Researcher: The target is the S4 RNA-binding domain of tyrosine–tRNA ligase from Trichormus variabilis: VKLAYLLGATGLCKSTGEGKRKIQEGGVRLDGDRISDADTIFQQPDELQGRVLQVGKNKFVRLVL

The starting binder is an antibody Fv, numbered sequentially along each chain: VH: QVQLVQSGAEVKKPGSSVKVSCKASGYNFETDLFSWVRQAPGQGLEYLGYIVLLLELKNYNEKFKGRVTITADKSTSTAYMELSSLRSEDTAVYYCARRNVVIEGNEESQVWGQGTMVTVSS VL: DVVMTQSPLSLPVTLGQPASISCRSSQSLYSRYGPNNLNWFQQRPGQSPRRLIYKVSNLASGVPDRFSGSGSGTDFTLKISRVEAEDVGVYYCMQTTFEPRTFGQGTKLEIK

How does it sit?

Modeller: Every structure and outcome here, however plausible, is computed rather than measured. In CDR-H3, heavy-chain Val101 and Ile103 pair backbone to backbone with the target strand at Val64 and Arg62. Heavy-chain Arg99 and light-chain Arg101 hydrogen-bond to the backbone of target Leu65. Heavy-chain Glu30 and Leu54 meet the target helix carrying Tyr5.

Researcher: What happens on changing heavy-chain leucine 55 to serine?

Modeller: Predicted affinity decreases sharply. The leucine rests against target Leu65, and small, polar serine probably cannot replace that hydrophobic contact, though the mutant has no reliable pose.

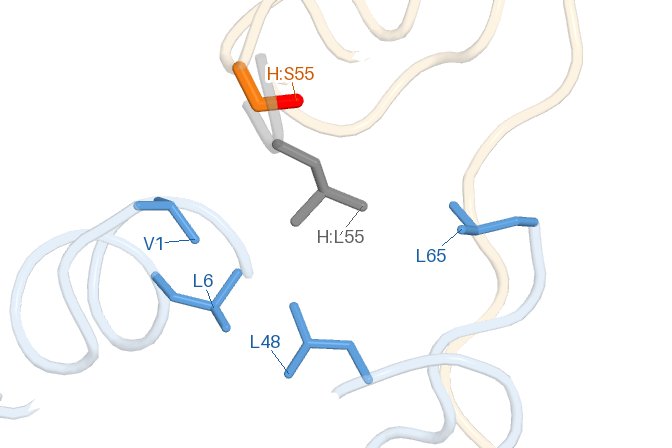
Heavy-chain leucine 55 to serine, overlaid on the earlier pose, with the old side chain gray, the new orange, and target Val1, Leu6, Leu48 and Leu65 blue. Throughout, dashed lines are the polar contacts of just the one model drawn; only those that persist from model to model count as bonds in the text.

Researcher: And heavy-chain threonine 31 to valine with valine 101 to alanine?

Modeller: Predicted affinity is essentially unchanged. Val31 nestles against target Ala9 and Thr10, where threonine only grazes Ala9. Ala101 keeps the backbone bond to target Val64 but loses Leu65, so gains and losses may cancel.

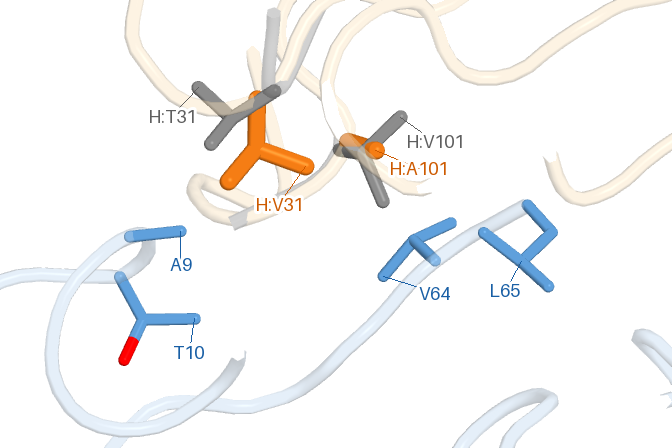
Heavy-chain threonine 31 to valine and valine 101 to alanine, with target Ala9, Thr10, Val64 and Leu65.

Researcher: What about heavy-chain glutamate 30 to isoleucine with arginine 99 to valine?

Modeller: That mutant comes out behind the start in the prediction. Its placement is uncertain, but neither new side chain can supply the hydrogen bonds from Glu30 to target Tyr5 or from Arg99 to the target backbone.

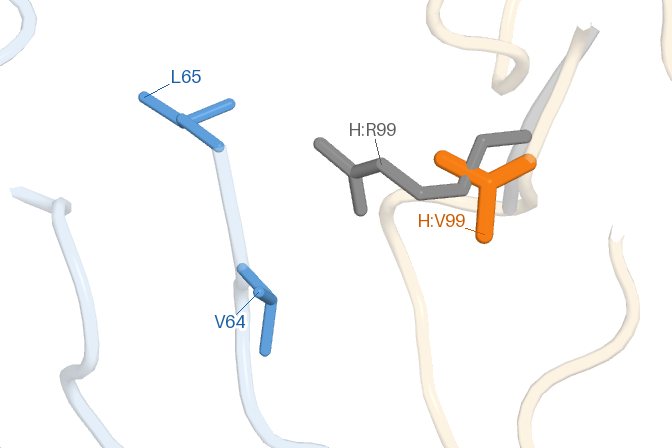
Heavy-chain arginine 99 to valine, with target Val64 and Leu65.

Researcher: Heavy-chain valine 101 to leucine with glutamate 108 to leucine?

Modeller: The pair underperforms in silico, without a dependable pose. Val101 lies tight against the target strand, while Glu108 only brushes target Val64. Crowding at 101 or a poorly buried leucine at 108 could be responsible.

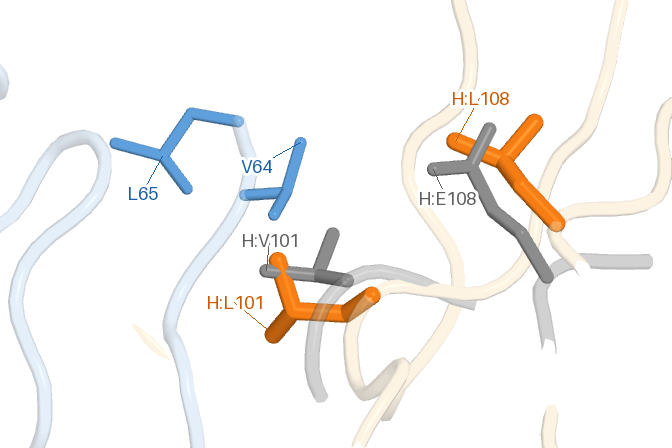
Heavy-chain valine 101 and glutamate 108 each to leucine, with target Val64 and Leu65.

Researcher: And heavy-chain leucine 54 to isoleucine with glutamate 56 to aspartate?

Modeller: The prediction is about level, so the start remains the current lead. Isoleucine covers target Tyr5, Leu6 and Ala9 as leucine does, and neither acid at 56 makes lasting contact.

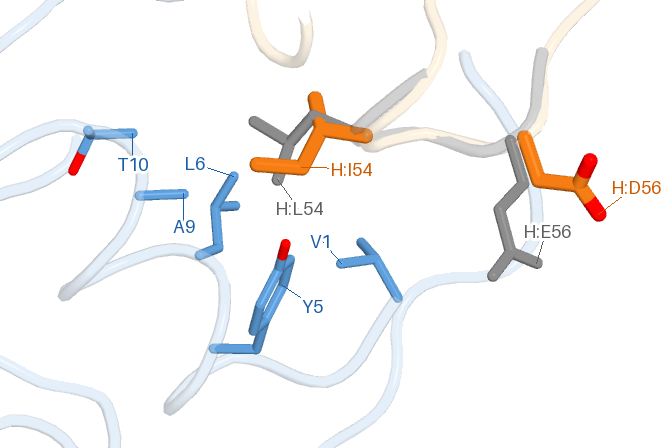
Heavy-chain leucine 54 to isoleucine and glutamate 56 to aspartate, with target Tyr5, Leu6 and Ala9.

Researcher: What about heavy-chain leucine 54 to alanine with light-chain tyrosine 33 to arginine?

Modeller: Predicted affinity increases greatly, and this mutant becomes the current lead. Where tyrosine only skims the target, Arg33 lies against its Gly50 and hydrogen-bonds to its Asp46 backbone and Arg62, despite the like charge of target Arg51 nearby. Ala54 gives up most of the helix contact, while heavy-chain Tyr50 gains target Pro45 and Leu65, and heavy-chain Thr31 gains target Thr10. The interface seems to resettle, and neither change can take sole credit.

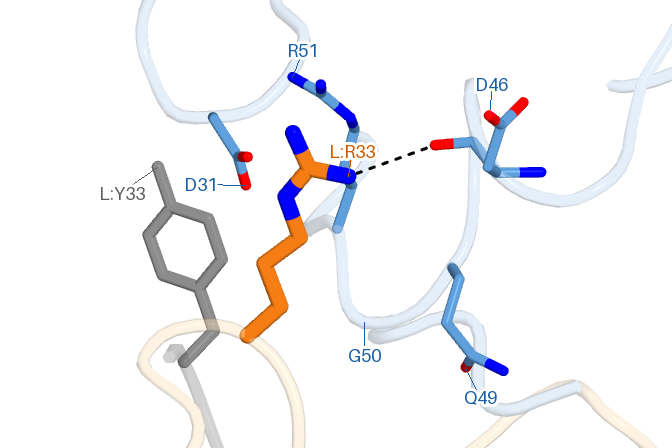
Light-chain tyrosine 33 to arginine, with target Asp46, Gln49, Gly50 and Arg51.

Researcher: Heavy-chain glutamate 30 to aspartate with light-chain arginine 101 to glycine?

Modeller: This is expected to be a much weaker binder than the current lead, and no trustworthy pose emerges. The shorter aspartate may not reach target Tyr5, and glycine has no side chain to bond to the backbone of target Leu65.

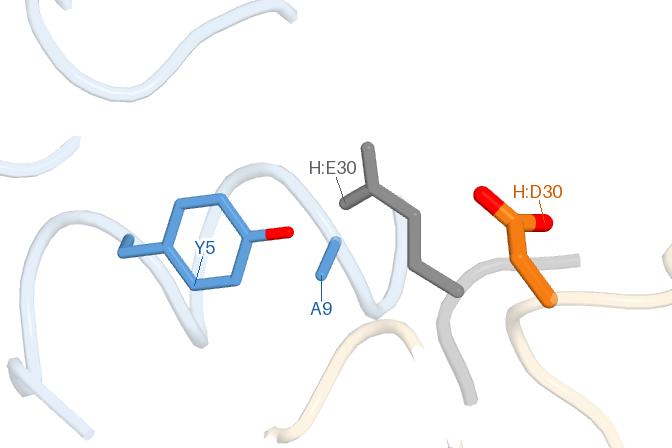
Heavy-chain glutamate 30 to aspartate, with target Tyr5 and Ala9.

Researcher: And heavy-chain glutamate 108 to glutamine?

Modeller: It outperforms in silico and joins the current lead. Neither residue holds a stable contact with the target, so direct contacts do not explain why removing the charge helps. Elsewhere, heavy-chain Leu57 gains target Gln43, and light-chain Arg33 moves its hydrogen bond from the backbone of target Asp46 to that of Gln49.

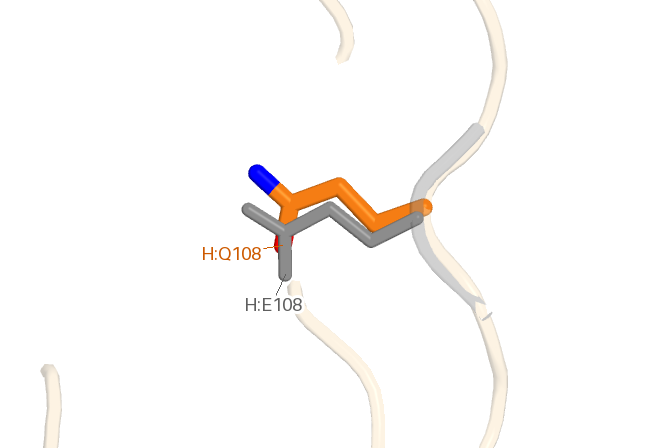
Heavy-chain glutamate 108 to glutamine, with no target residue near enough to draw.

Researcher: What about heavy-chain leucine 57 to arginine?

Modeller: It comes out far behind in the prediction. Leucine lies against target Gln43, Gln44 and Leu65; arginine instead meets Pro45 and forms a salt bridge with Asp46. Heavy-chain Tyr50 and Val52 both lose target Leu65, suggesting that the salt bridge cannot repay the disrupted hydrophobic packing.

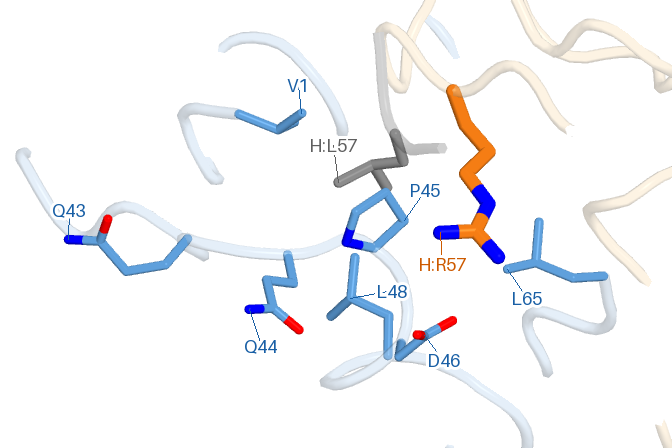
Heavy-chain leucine 57 to arginine, with target Gln43, Gln44, Pro45, Asp46 and Leu65.

Researcher: Heavy-chain alanine 54 to proline?

Modeller: Predicted affinity decreases steeply. Alanine hardly reaches target Tyr5, whereas proline presses on Ala9. However, heavy-chain Glu30 loses its hydrogen bond to Tyr5, and heavy-chain Thr31 its packing against the helix. The rigid ring may disturb how these loops sit.

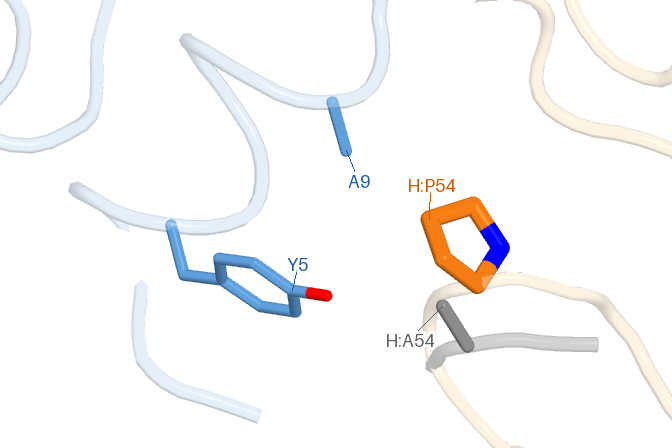
Heavy-chain alanine 54 to proline, with target Tyr5 and Ala9.

Researcher: And heavy-chain tyrosine 50 to phenylalanine with leucine 57 to histidine?

Modeller: A weaker binder is expected. Phe50 keeps target Leu65 but loses Pro45, which His57 takes up in place of Gln43, Gln44 and Leu65. Either the missing hydroxyl or the more polar ring at 57 could account for it.

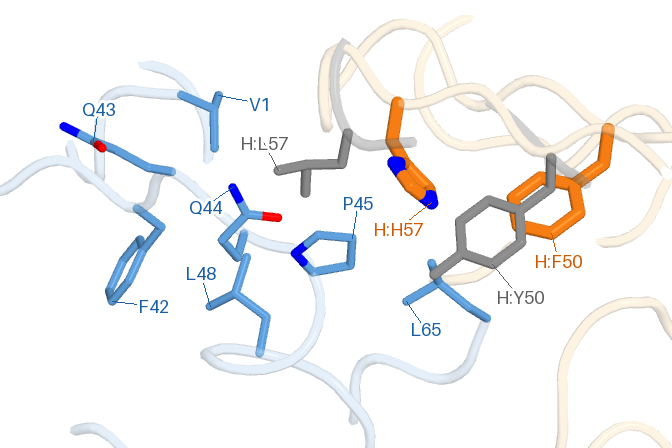
Heavy-chain tyrosine 50 to phenylalanine and leucine 57 to histidine, with target Gln43, Gln44, Pro45 and Leu65.

Researcher: What about heavy-chain tyrosine 50 to aspartate?

Modeller: That underperforms badly in silico. The aromatic ring spans target Pro45 and Leu65, while aspartate holds neither, and heavy-chain Leu33 and Val52 lose Leu65 too. A short, charged side chain appears ill suited to this nonpolar patch.

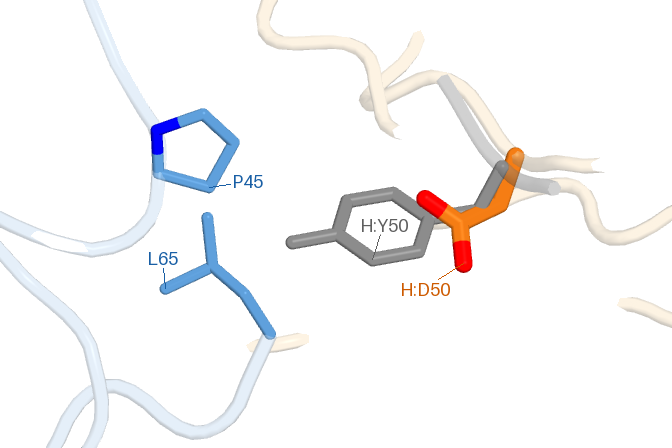
Heavy-chain tyrosine 50 to aspartate, with target Pro45 and Leu65.

Researcher: Heavy-chain threonine 31 to glycine with leucine 55 to phenylalanine?

Modeller: The prediction puts this mutant far behind, with no settled pose. In the current lead, Thr31 touches target Ala9 and Thr10, and Leu55 now sits against target Val1, Tyr5 and Leu6. Glycine removes a side chain and phenylalanine may be too bulky, but their effects cannot be separated.

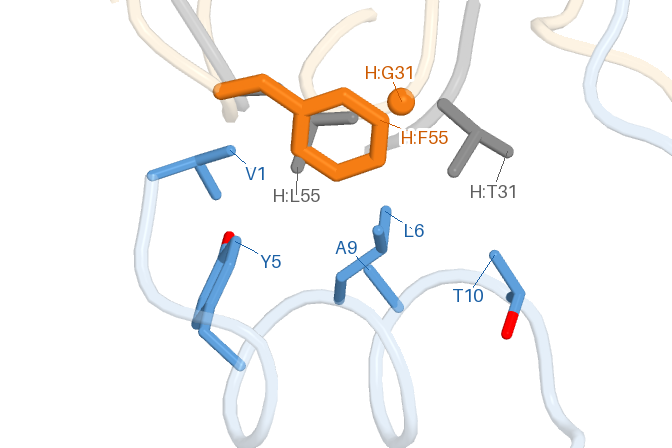
Heavy-chain threonine 31 to glycine and leucine 55 to phenylalanine, with target Val1, Tyr5, Leu6, Ala9 and Thr10.

Researcher: And heavy-chain leucine 55 to histidine?

Modeller: There is a large decrease in predicted affinity. Histidine keeps target Val1 and Tyr5 but loses Leu6, and the binder shifts, costing contacts from heavy-chain Thr31 and Tyr50. Taken with the earlier mutants, this suggests that the site prefers an aliphatic side chain of leucine's size.

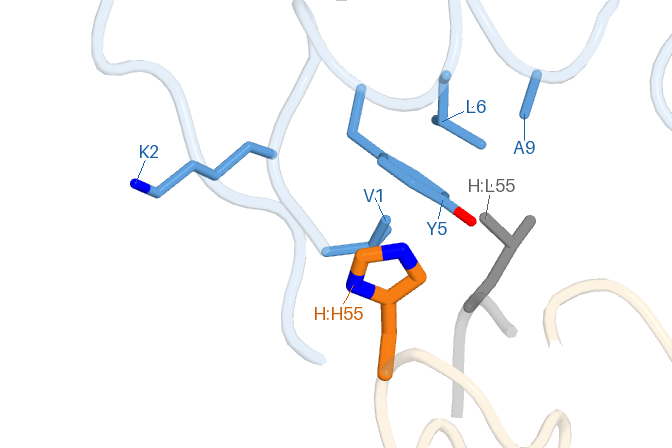
Heavy-chain leucine 55 to histidine, with target Val1, Tyr5 and Leu6.

Researcher: What about heavy-chain threonine 31 to alanine with light-chain arginine 33 to tyrosine?

Modeller: It is expected to be a far weaker binder. Ala31 loses target Thr10 and only grazes Ala9. The restored tyrosine lacks arginine's bond to the backbone of target Gln49 and merely brushes Gly50. That fits a useful role for Arg33 without isolating it.

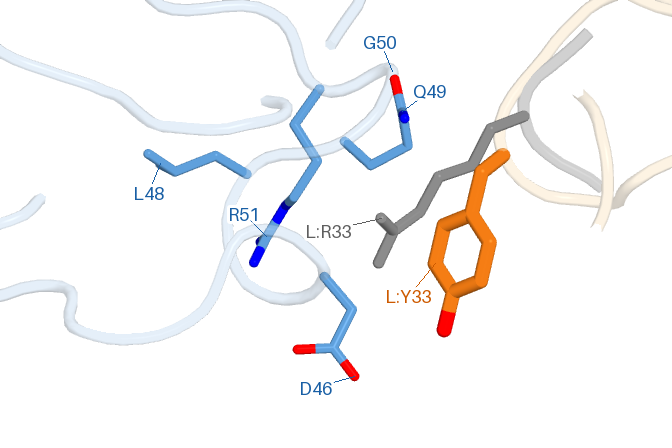
Light-chain arginine 33 to tyrosine, with target Asp46, Gln49, Gly50 and Arg51.

Researcher: And heavy-chain isoleucine 103 to alanine?

Modeller: This underperforms by a wide margin in silico. Alanine keeps the backbone bond to target Arg62 and still touches Val64, but loses the packing against Arg62. Heavy-chain Arg99 and Val101 also stop packing against Val64. Backbone pairing apparently needs side-chain bulk to support it here.

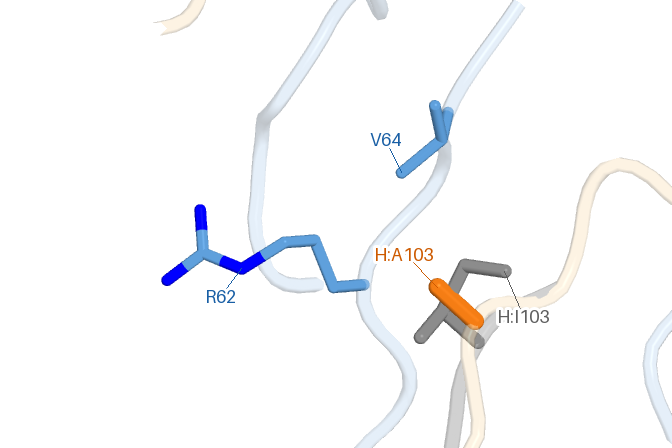
Heavy-chain isoleucine 103 to alanine, with target Arg62 and Val64.

Researcher: Which design is best overall?

Modeller: The one carrying heavy-chain leucine 54 to alanine and glutamate 108 to glutamine, plus light-chain tyrosine 33 to arginine. It comes out far ahead of the start in the prediction, with moderate confidence in its interface: VH: QVQLVQSGAEVKKPGSSVKVSCKASGYNFETDLFSWVRQAPGQGLEYLGYIVLALELKNYNEKFKGRVTITADKSTSTAYMELSSLRSEDTAVYYCARRNVVIEGNEQSQVWGQGTMVTVSS VL: DVVMTQSPLSLPVTLGQPASISCRSSQSLYSRRGPNNLNWFQQRPGQSPRRLIYKVSNLASGVPDRFSGSGSGTDFTLKISRVEAEDVGVYYCMQTTFEPRTFGQGTKLEIK

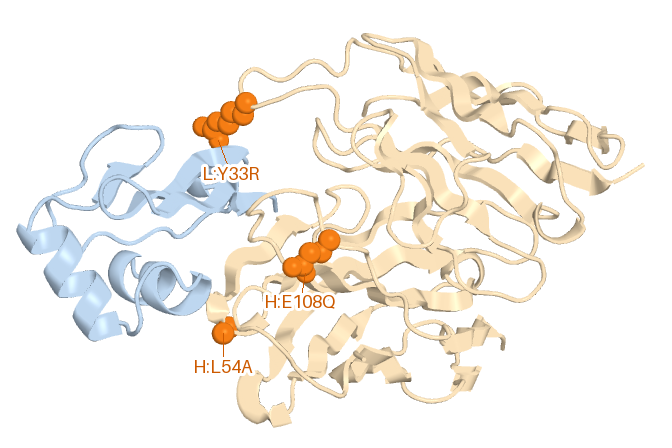
The whole final complex, with the target pale blue, the binder pale orange, and side chains that differ from the start as orange spheres.

Researcher: So what does this target want from a binder?

Modeller: The predictions favor backbone pairing with target Arg62 and Val64, using a compact residue at heavy-chain 101 and a bulkier hydrophobic one, isoleucine, at 103. They favor nonpolar cover for target Leu65 from heavy-chain Leu33, Val52, Leu57 and aromatic Tyr50, with aliphatic Leu55 against the target's Val1, Tyr5 and Leu6.

Around that core, long polar side chains supply hydrogen bonds: heavy-chain Glu30 to target Tyr5, and heavy-chain Arg99 and light-chain Arg33 and Arg101 to the target backbone. Their value, like that of heavy-chain Thr31 and small Ala54 over leucine, is inferred from paired changes. Neutral glutamine at heavy-chain 108 is favored over glutamate without steady contact.

The predictions argue against polar or charged replacements at heavy-chain 55 and 57, aspartate at 50, proline at 54 and trimming 103. Even a new salt bridge looks a poor trade when the packing around target Leu65 gives way.